Substitutions in a minibinder against a Micromonosporaceae DUF4878 protein

The target was a DUF4878 domain-containing protein from Micromonosporaceae: MRAMIRKAMIVMPLFVFSLAACGSNADKPETSPSSTSPTPAAAVASEAAPSPSAQAPSEEAALRQAVVAYSDAFLDAKPTVGYELFSARCKERVTLSEFTGMLTAAKQMYGKAMPIKTFEAQISGDLARVTYTYDVPALNQNKEPWVREDGKWKQDDC

The starting binder: MKIIKIGNFGFAVVELKRGKLLFPVFIATKDPKKLAKEVKKLEKLVKKLKGKSPKKIEKELEKFLEKLFKKYGKEFAAFLTVRKN

Structure prediction before any mutation:
């Protein structure tokens, strides 16, 4: 673990970063269609160990691509890109401004983007649990929840 | 106070508003219990600093960060920025 320890000595002049926040364009937010998640099987899915891997190969490839895109955006501190990969639920809990601060802090700890070394996924309908690793074990994610919304895989661990 | 978990990171922002200036302090760590404890201390400090000059506010928040790094070292990432409201 190579977290960088910095004294916060640089803060003399004021720097203004107001996001050019697209302002208050509160175009009617629509609740994502709660894609039919009938509760039922979901409770069992947490025990998905006996689930044979009957997933379609294109779904697993799409999930892998989304996870790689999120990992790259996170570690390379590209918050707008990474935020678009959040589930609707996570966007309600975390604002873009908060996510931006998180990525800035994480960059201080790790310094640069790292590629994913190993990747495994368990997919059940519109839900997935992904496990992926890095050369820095502190970044490893175990059974990270992902959800498919409007045909796209989104990170749901918030 | 809002503590957010993203992946295996805990993250919080504690912000002091002073006139047209904002003093957000960002804190991240992989230990959510230690995060909650330090956020509470920071919130108390922010309340104490309300009404102080911007220079005093910045100086005291920097002291908090220095103490945090001295106590925890590599377990925490944290920084202060100053921006217009």
């Amino acid at each position: 673990m190579r977290a960088m320890i910095r004294k916060a000595m640089i803060v003399m002049p004021l720097f203004v970063f107001s996001l050019a926040a697209c302002g208050s364009n509160a175009d009617k937010p629509e609740t994502s269609p709660s894609s039919t998640s009938p509760t039922p099987a979901a409770a069992v899915a947490s025990e998905a160990a006996p689930s044979p891997s009957a997933q379609a190969p294109s779904e697993e490839a799409a999930l892998r691509q989304a996870v790689v895109a999120y990992s790259d955006a996170f570690l390379d501190a590209k918050p707008t890109v990474g935020y678009e990969l959040f589930s609707a639920r996570c966007k309600e809990r975390v604002t873009l401004s908060e996510f931006t601060g998180m990525l800035t802090a994480a960059k201080q700890m790790y310094g640069k983007a790292m590629p994913i070394k190993t990747f495994e996924a368990q997919i059940s309908g519109d839900l997935a649990r992904v496990t992926y690793t890095y050369d820095v074990p502190a970044l490893n994610q175990n059974k990270e929840p992902w959800v498919r919304e409007d045909g796209k895989w989104k990170q749901d661990d918030c | 106070m809002k503590i957010i978990k993203i992946g295996n990171f805990g993250f919080a922002v504690v912000e002091l508003k002073r006139g047209k200036l904002l003093f957000p302090v960002f804190i991240a760590t992989k230990d959510p219990k230690k995060l909650a404890k330090e956020v509470k201390k920071l919130e108390k400090l922010v309340k104490k600093l309300k009404g102080k000059s911007p220079k005093k506010i910045e100086k005291e928040l920097e002291k908090f960060l220095e103490k945090l790094f001295k106590k925890y070292g590599k377990e925490f990432a944290a920084f202060l920025t100053v921006r217009k409201n």

All structures and outcomes here come from computational prediction, not measurement, and real binding may differ.

The first trial put F69D in the binder's second helix and F79S in its fourth strand. Neither phenylalanine had definable contacts, because the starting design could not be placed reliably on the target. The predicted verdict was a loss. The variant was no easier to place, and the start remained the working design.

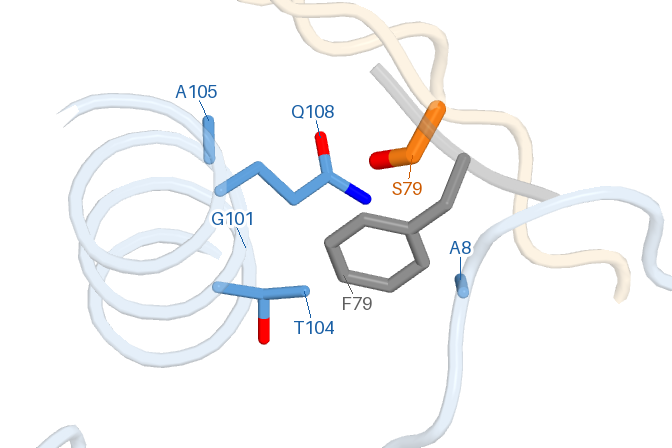
F79S near target G101, T104 and A105, with the old side chain gray, the new one orange and target residues blue. Each close-up shows one of several predicted models, with close polar atoms joined by dashes; a bond that most other predictions lack is treated as absent in the text.

Trial 2 combined N8S in a loop with F26L in the third strand, again with no established contacts. The variant was predicted to underperform the working design. Both side chains became smaller, but without a dependable complex the cause was unclear.

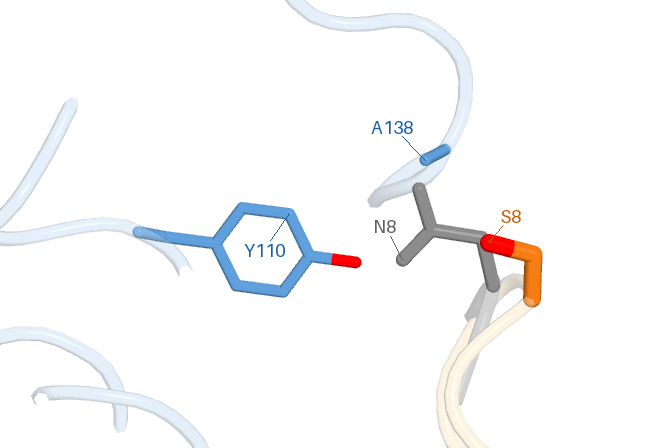
N8S near target Y110 and A138, with the old binder overlaid on the new pose.

Trial 3 tried F26Y, adding a hydroxyl to a ring with no known partner. This left the predicted binding about the same. The placement stayed uncertain, and F26 was retained.

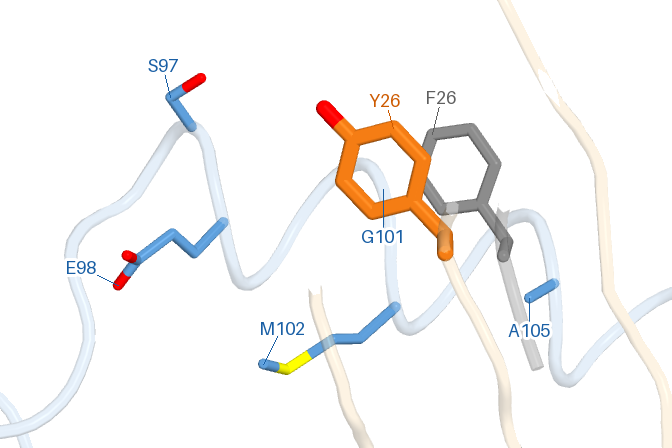
F26Y near target E98, G101 and M102.

Trial 4 made K74H, E75F and V82I, at loop positions with no assignable contacts. These were a probable impairment. No clear interface emerged to explain why.

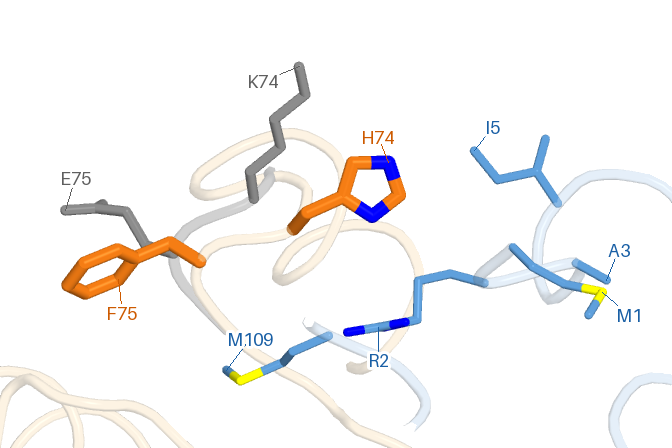
K74H and E75F near target M1, R2 and M109.

Trial 5 brought together A28K in the third strand, F79I in the fourth and V82T in a loop, all without known partners. The prediction was a loss. The binder still did not settle, and no one substitution could be blamed.

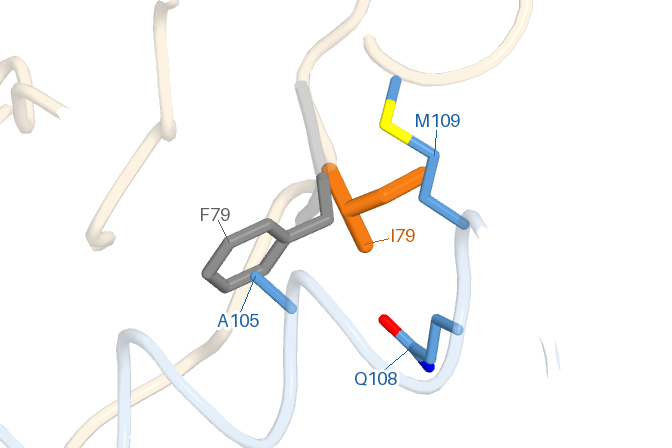
F79I near target A105, Q108 and M109, with the old binder overlaid on the new pose.

Trial 6 tested F9Y in the second strand, where the contacts were likewise undefined. In the model it fell short of the working design. The hydroxyl was evidently unwelcome, though there was no reliable pose to show why.

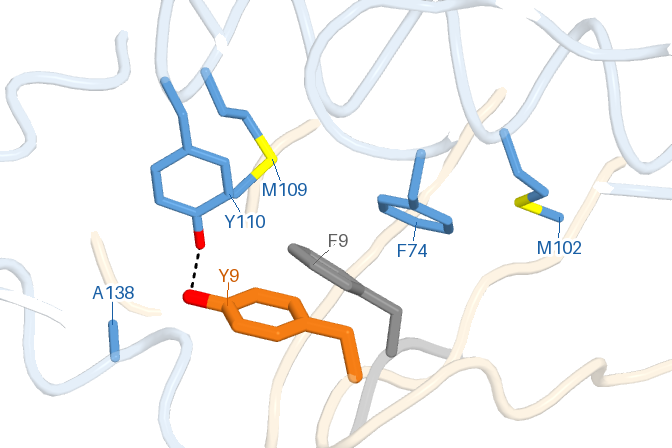
F9Y near target F74, Y110 and A138.

Trial 7 made F79Y, at the fourth-strand phenylalanine that had no established partner. It left the binder far stronger in prediction and became the working design. The complex was now well defined, with Y79 lying against target G101, T104 and A105. Small helical residues like these leave room for a flat ring. Tyrosine may suit a partly exposed site better than phenylalanine, although no hydrogen bond appeared to account for so large an effect.

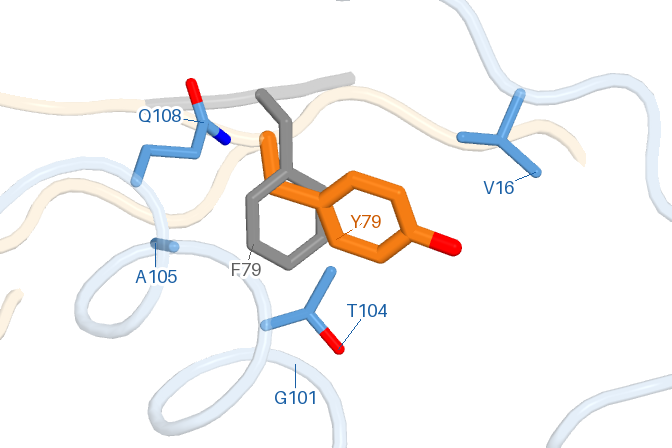
F79Y near target G101, T104 and A105, with the old binder overlaid on the new pose.

Trial 8 returned to F26Y, with F26 now resting on target E98, G101 and M102. This was a probable impairment, and a large one. The binder lost its defined position, so F26 stayed. In this background the added hydroxyl may have been hard to accommodate against the target helix.

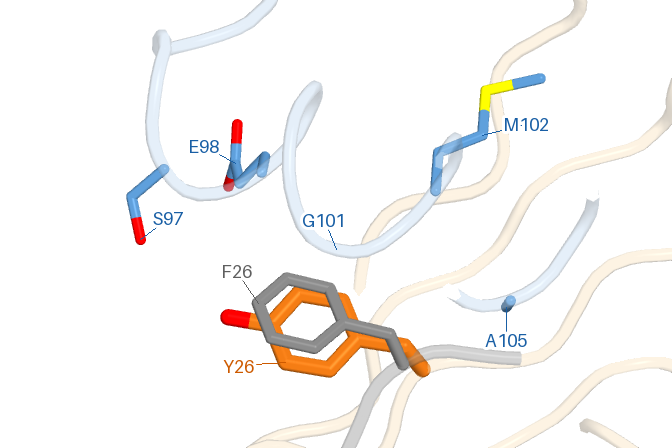
F26Y near target E98, G101 and M102.

Trial 9 paired E62D with F69K in the second helix, where neither residue touched the target consistently. The computed verdict was a gain, and both entered the working design. The new residues made no lasting contact either, but binder I4 now reached target C158. The benefit was perhaps indirect, since lysine suits an exposed helix face better than phenylalanine does, but the two substitutions were not separated.

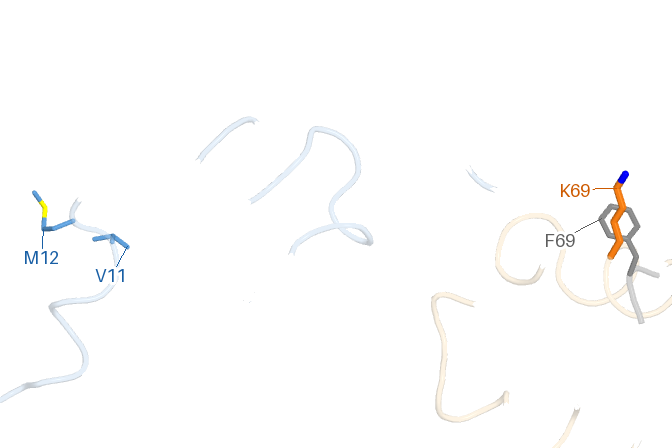
F69K with target V11 and M12.

Trial 10 made I6L in the first strand, where the isoleucine sat against target F86 and F99. The variant was predicted to perform far below the working design, and its pose became uncertain. Leucine is just as large and hydrophobic, so shape probably mattered. Isoleucine branches closer to the backbone, which favors a strand and may fit these two rings better.

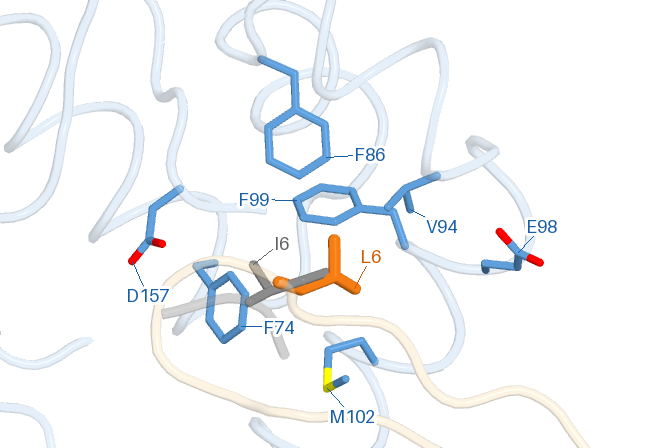
I6L near target F86, F99 and M102.

Trial 11 combined I6L with A28S and Y79E. Besides the aromatic contacts of I6, this involved A28 against target A105 and A106, and Y79 against target G101, T104 and A105. The result was a much weaker predicted binder, with no dependable placement. I6L had done as much alone, so little could be learned about the two polar replacements.

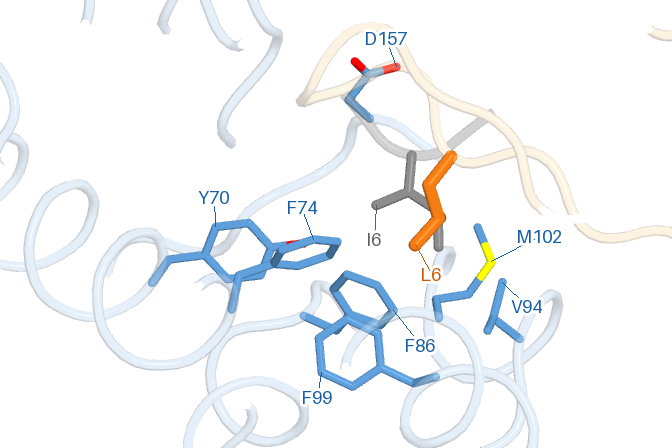
I6L near target F74, F86 and F99.

Trial 12 made N8F, K30R and A78G. Binder N8 hydrogen-bonded to target Q141 and the backbone of A138 and N140. Binder K30 lay against target M109 and A138, bonding to the latter's backbone, while the backbone of binder A78 bonded to target Q108. The set was a probable severe impairment, and the defined interface disappeared. Phenylalanine cannot make asparagine's side-chain hydrogen bonds, a plausible cause, though a bulkier arginine or a more flexible glycine could have contributed.

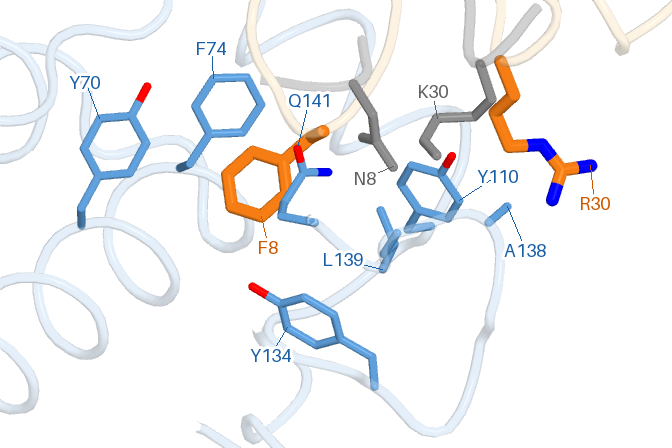
N8F and K30R near target A138, L139 and Q141.

Trial 13 changed the first strand with K2T and K5R. Binder K2 formed a salt bridge with target E98 and a hydrogen bond to the backbone of target R93, whereas K5 only grazed target D157 and C158. The prediction was a heavy loss, with no reliable pose. Threonine lacks lysine's charge and reach, making K2T the likelier cause, though it was not tested alone.

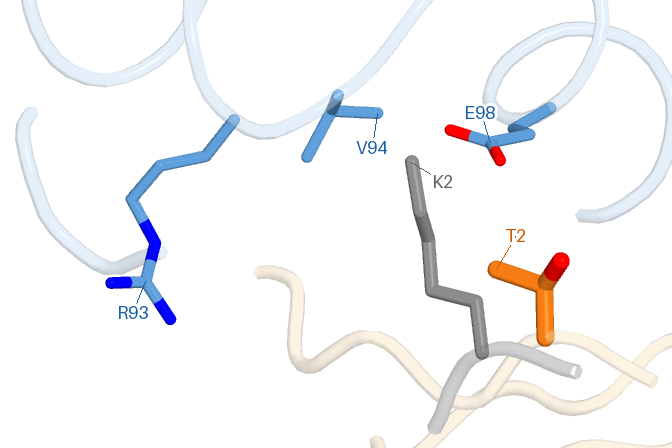
K2T near target R93, V94 and E98.

Trial 14 made the reversions D62E and Y79F. D62 had no persistent partner, while Y79 covered target G101, T104 and A105. In prediction the variant fell far behind the working design and could no longer be placed. Since E62 had been compatible with a defined complex in trial 7, this pointed again to the tyrosine hydroxyl.

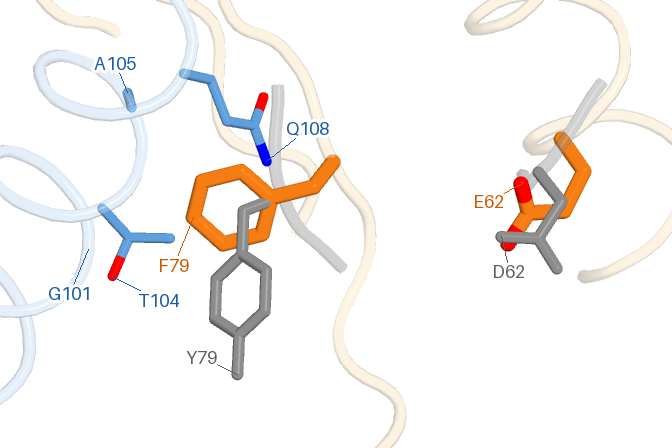
Y79F and D62E, with target G101, T104 and A105.

Trial 15 combined F9Y, F26L and A77K. Binder F9 nestled among target F74, A106, Y110 and L139, F26 lay on target E98, G101 and M102, and A77 met target Q108 and M109. The substitutions left the binder much weaker in the model, without a settled position. A hydroxyl in a hydrophobic pocket would fit the loss with F9Y in trial 6, but removing a ring or crowding in a lysine might also have hurt.

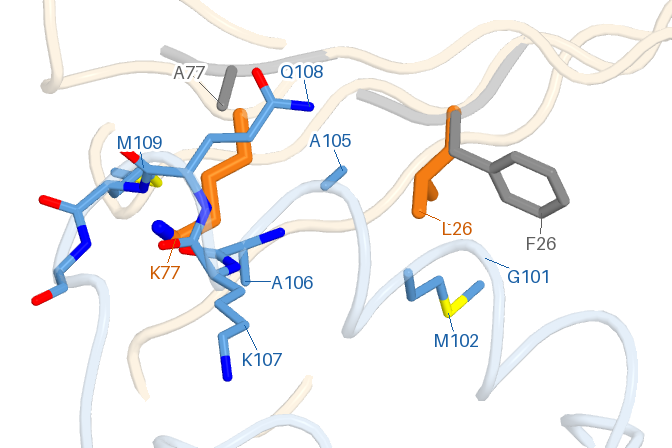
F26L and A77K near target M102, Q108 and M109, with the variant overlaid on the earlier design's pose.

Trial 16 paired K5R with F11S. K5 brushed target D157 and C158, and F11, in the second strand, pressed against target F74, M102 and A106. This was a probable impairment. The binder shifted, with R5 skimming target C158 and S11 touching target M102 and bonding to its backbone. Binder I4 traded target R93 and C158 for E98, binder I6 gained target M102, and binder F9 traded target A106 for Y134. The new hydrogen bond apparently did not repay the lost aromatic packing, though K5R may have shared the blame.

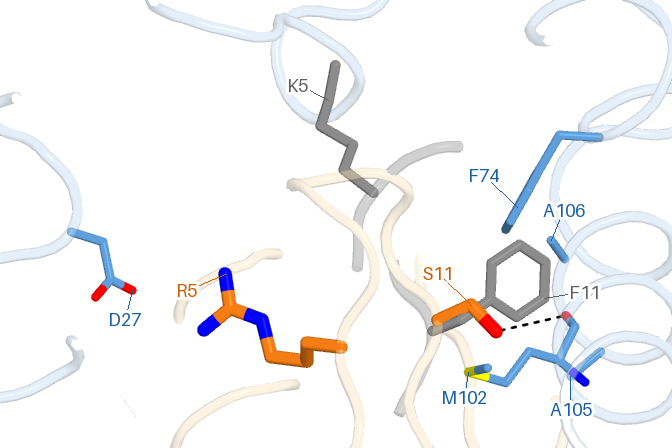
F11S and K5R, with target F74, M102 and A106 and the old binder overlaid on the new pose.

Trial 17 made F26Y together with L65A in the second helix and K84A near the C-terminus. F26 rested on target E98, G101 and M102, and the other two had no regular partners. The predicted verdict was a gain, and all three joined the working design. Y26 kept the same neighbors, while binder I4 lost target C158. The contacts did not explain the gain. F26Y alone had been neutral once and very damaging once, so its effect seemed to depend on the rest of the binder.

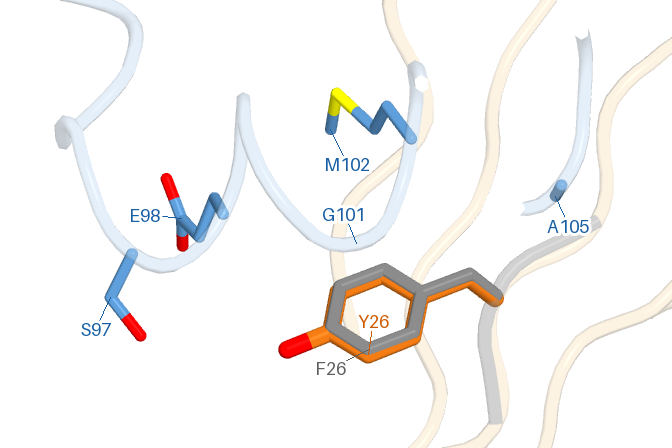
F26Y near target E98, G101 and M102, with the old binder overlaid on the new pose.

Trial 18 combined I6F, at the isoleucine touching target F86 and F99, with Y79S, at the tyrosine on target G101, T104 and A105. The variant was predicted to underperform the working design badly, and its placement became unreliable. A ring may have overfilled the first site, and serine would cover little of the second.

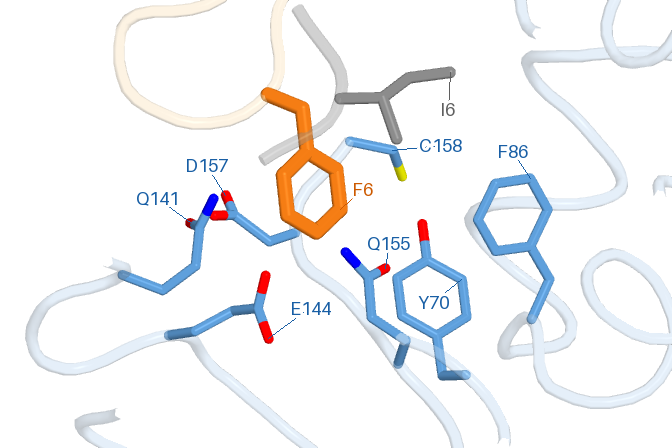
I6F near target Y70, F86 and D157, with the variant overlaid on the earlier design's pose.

The best design came from trial 17 and carried F26Y, E62D, L65A, F69K, F79Y and K84A. It was predicted to bind far better than the start, through a well-defined interface.

The final sequence: MKIIKIGNFGFAVVELKRGKLLFPVYIATKDPKKLAKEVKKLEKLVKKLKGKSPKKIEKELDKFAEKLKKKYGKEFAAYLTVRAN

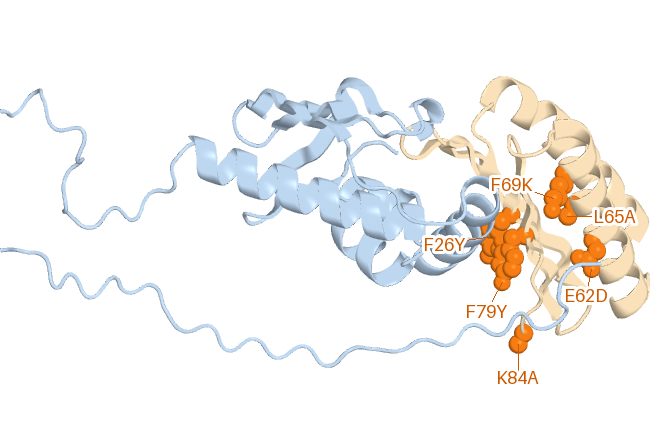
The final complex, with the target pale blue, the binder pale orange and side chains that differ from the start as orange spheres.

Against this target, the predictions favor a binder sheet that lays hydrophobic side chains along the helix spanning target E98 to Y110. The clearest preferences are tyrosine at binder 79, over target G101, T104 and A105, and isoleucine at binder 6, against target F86 and F99. Phenylalanines at binder 9 and 11 cover the patch around target F74 and A106. Binder 26 takes a ring over target G101 and M102, with tyrosine acceptable only in some backgrounds. Alanines at binder 28 and 77 fit close to the helix, though neither was changed alone.

Around this core, the modelled interface uses polar contacts from binder K2 to target E98, N8 to target Q141 and the nearby backbone, K30 to the backbone of target A138, and R83 to target S97. The backbones of binder G7 and A78 bond to target D157 and Q108. The predictions argue against reshaping I6, adding a hydroxyl at 9 or removing the one at 79, and, less directly, against shrinking F11 or giving up the polar side chains at 2 and 8. Even conservative substitutions could unsettle the whole modelled complex.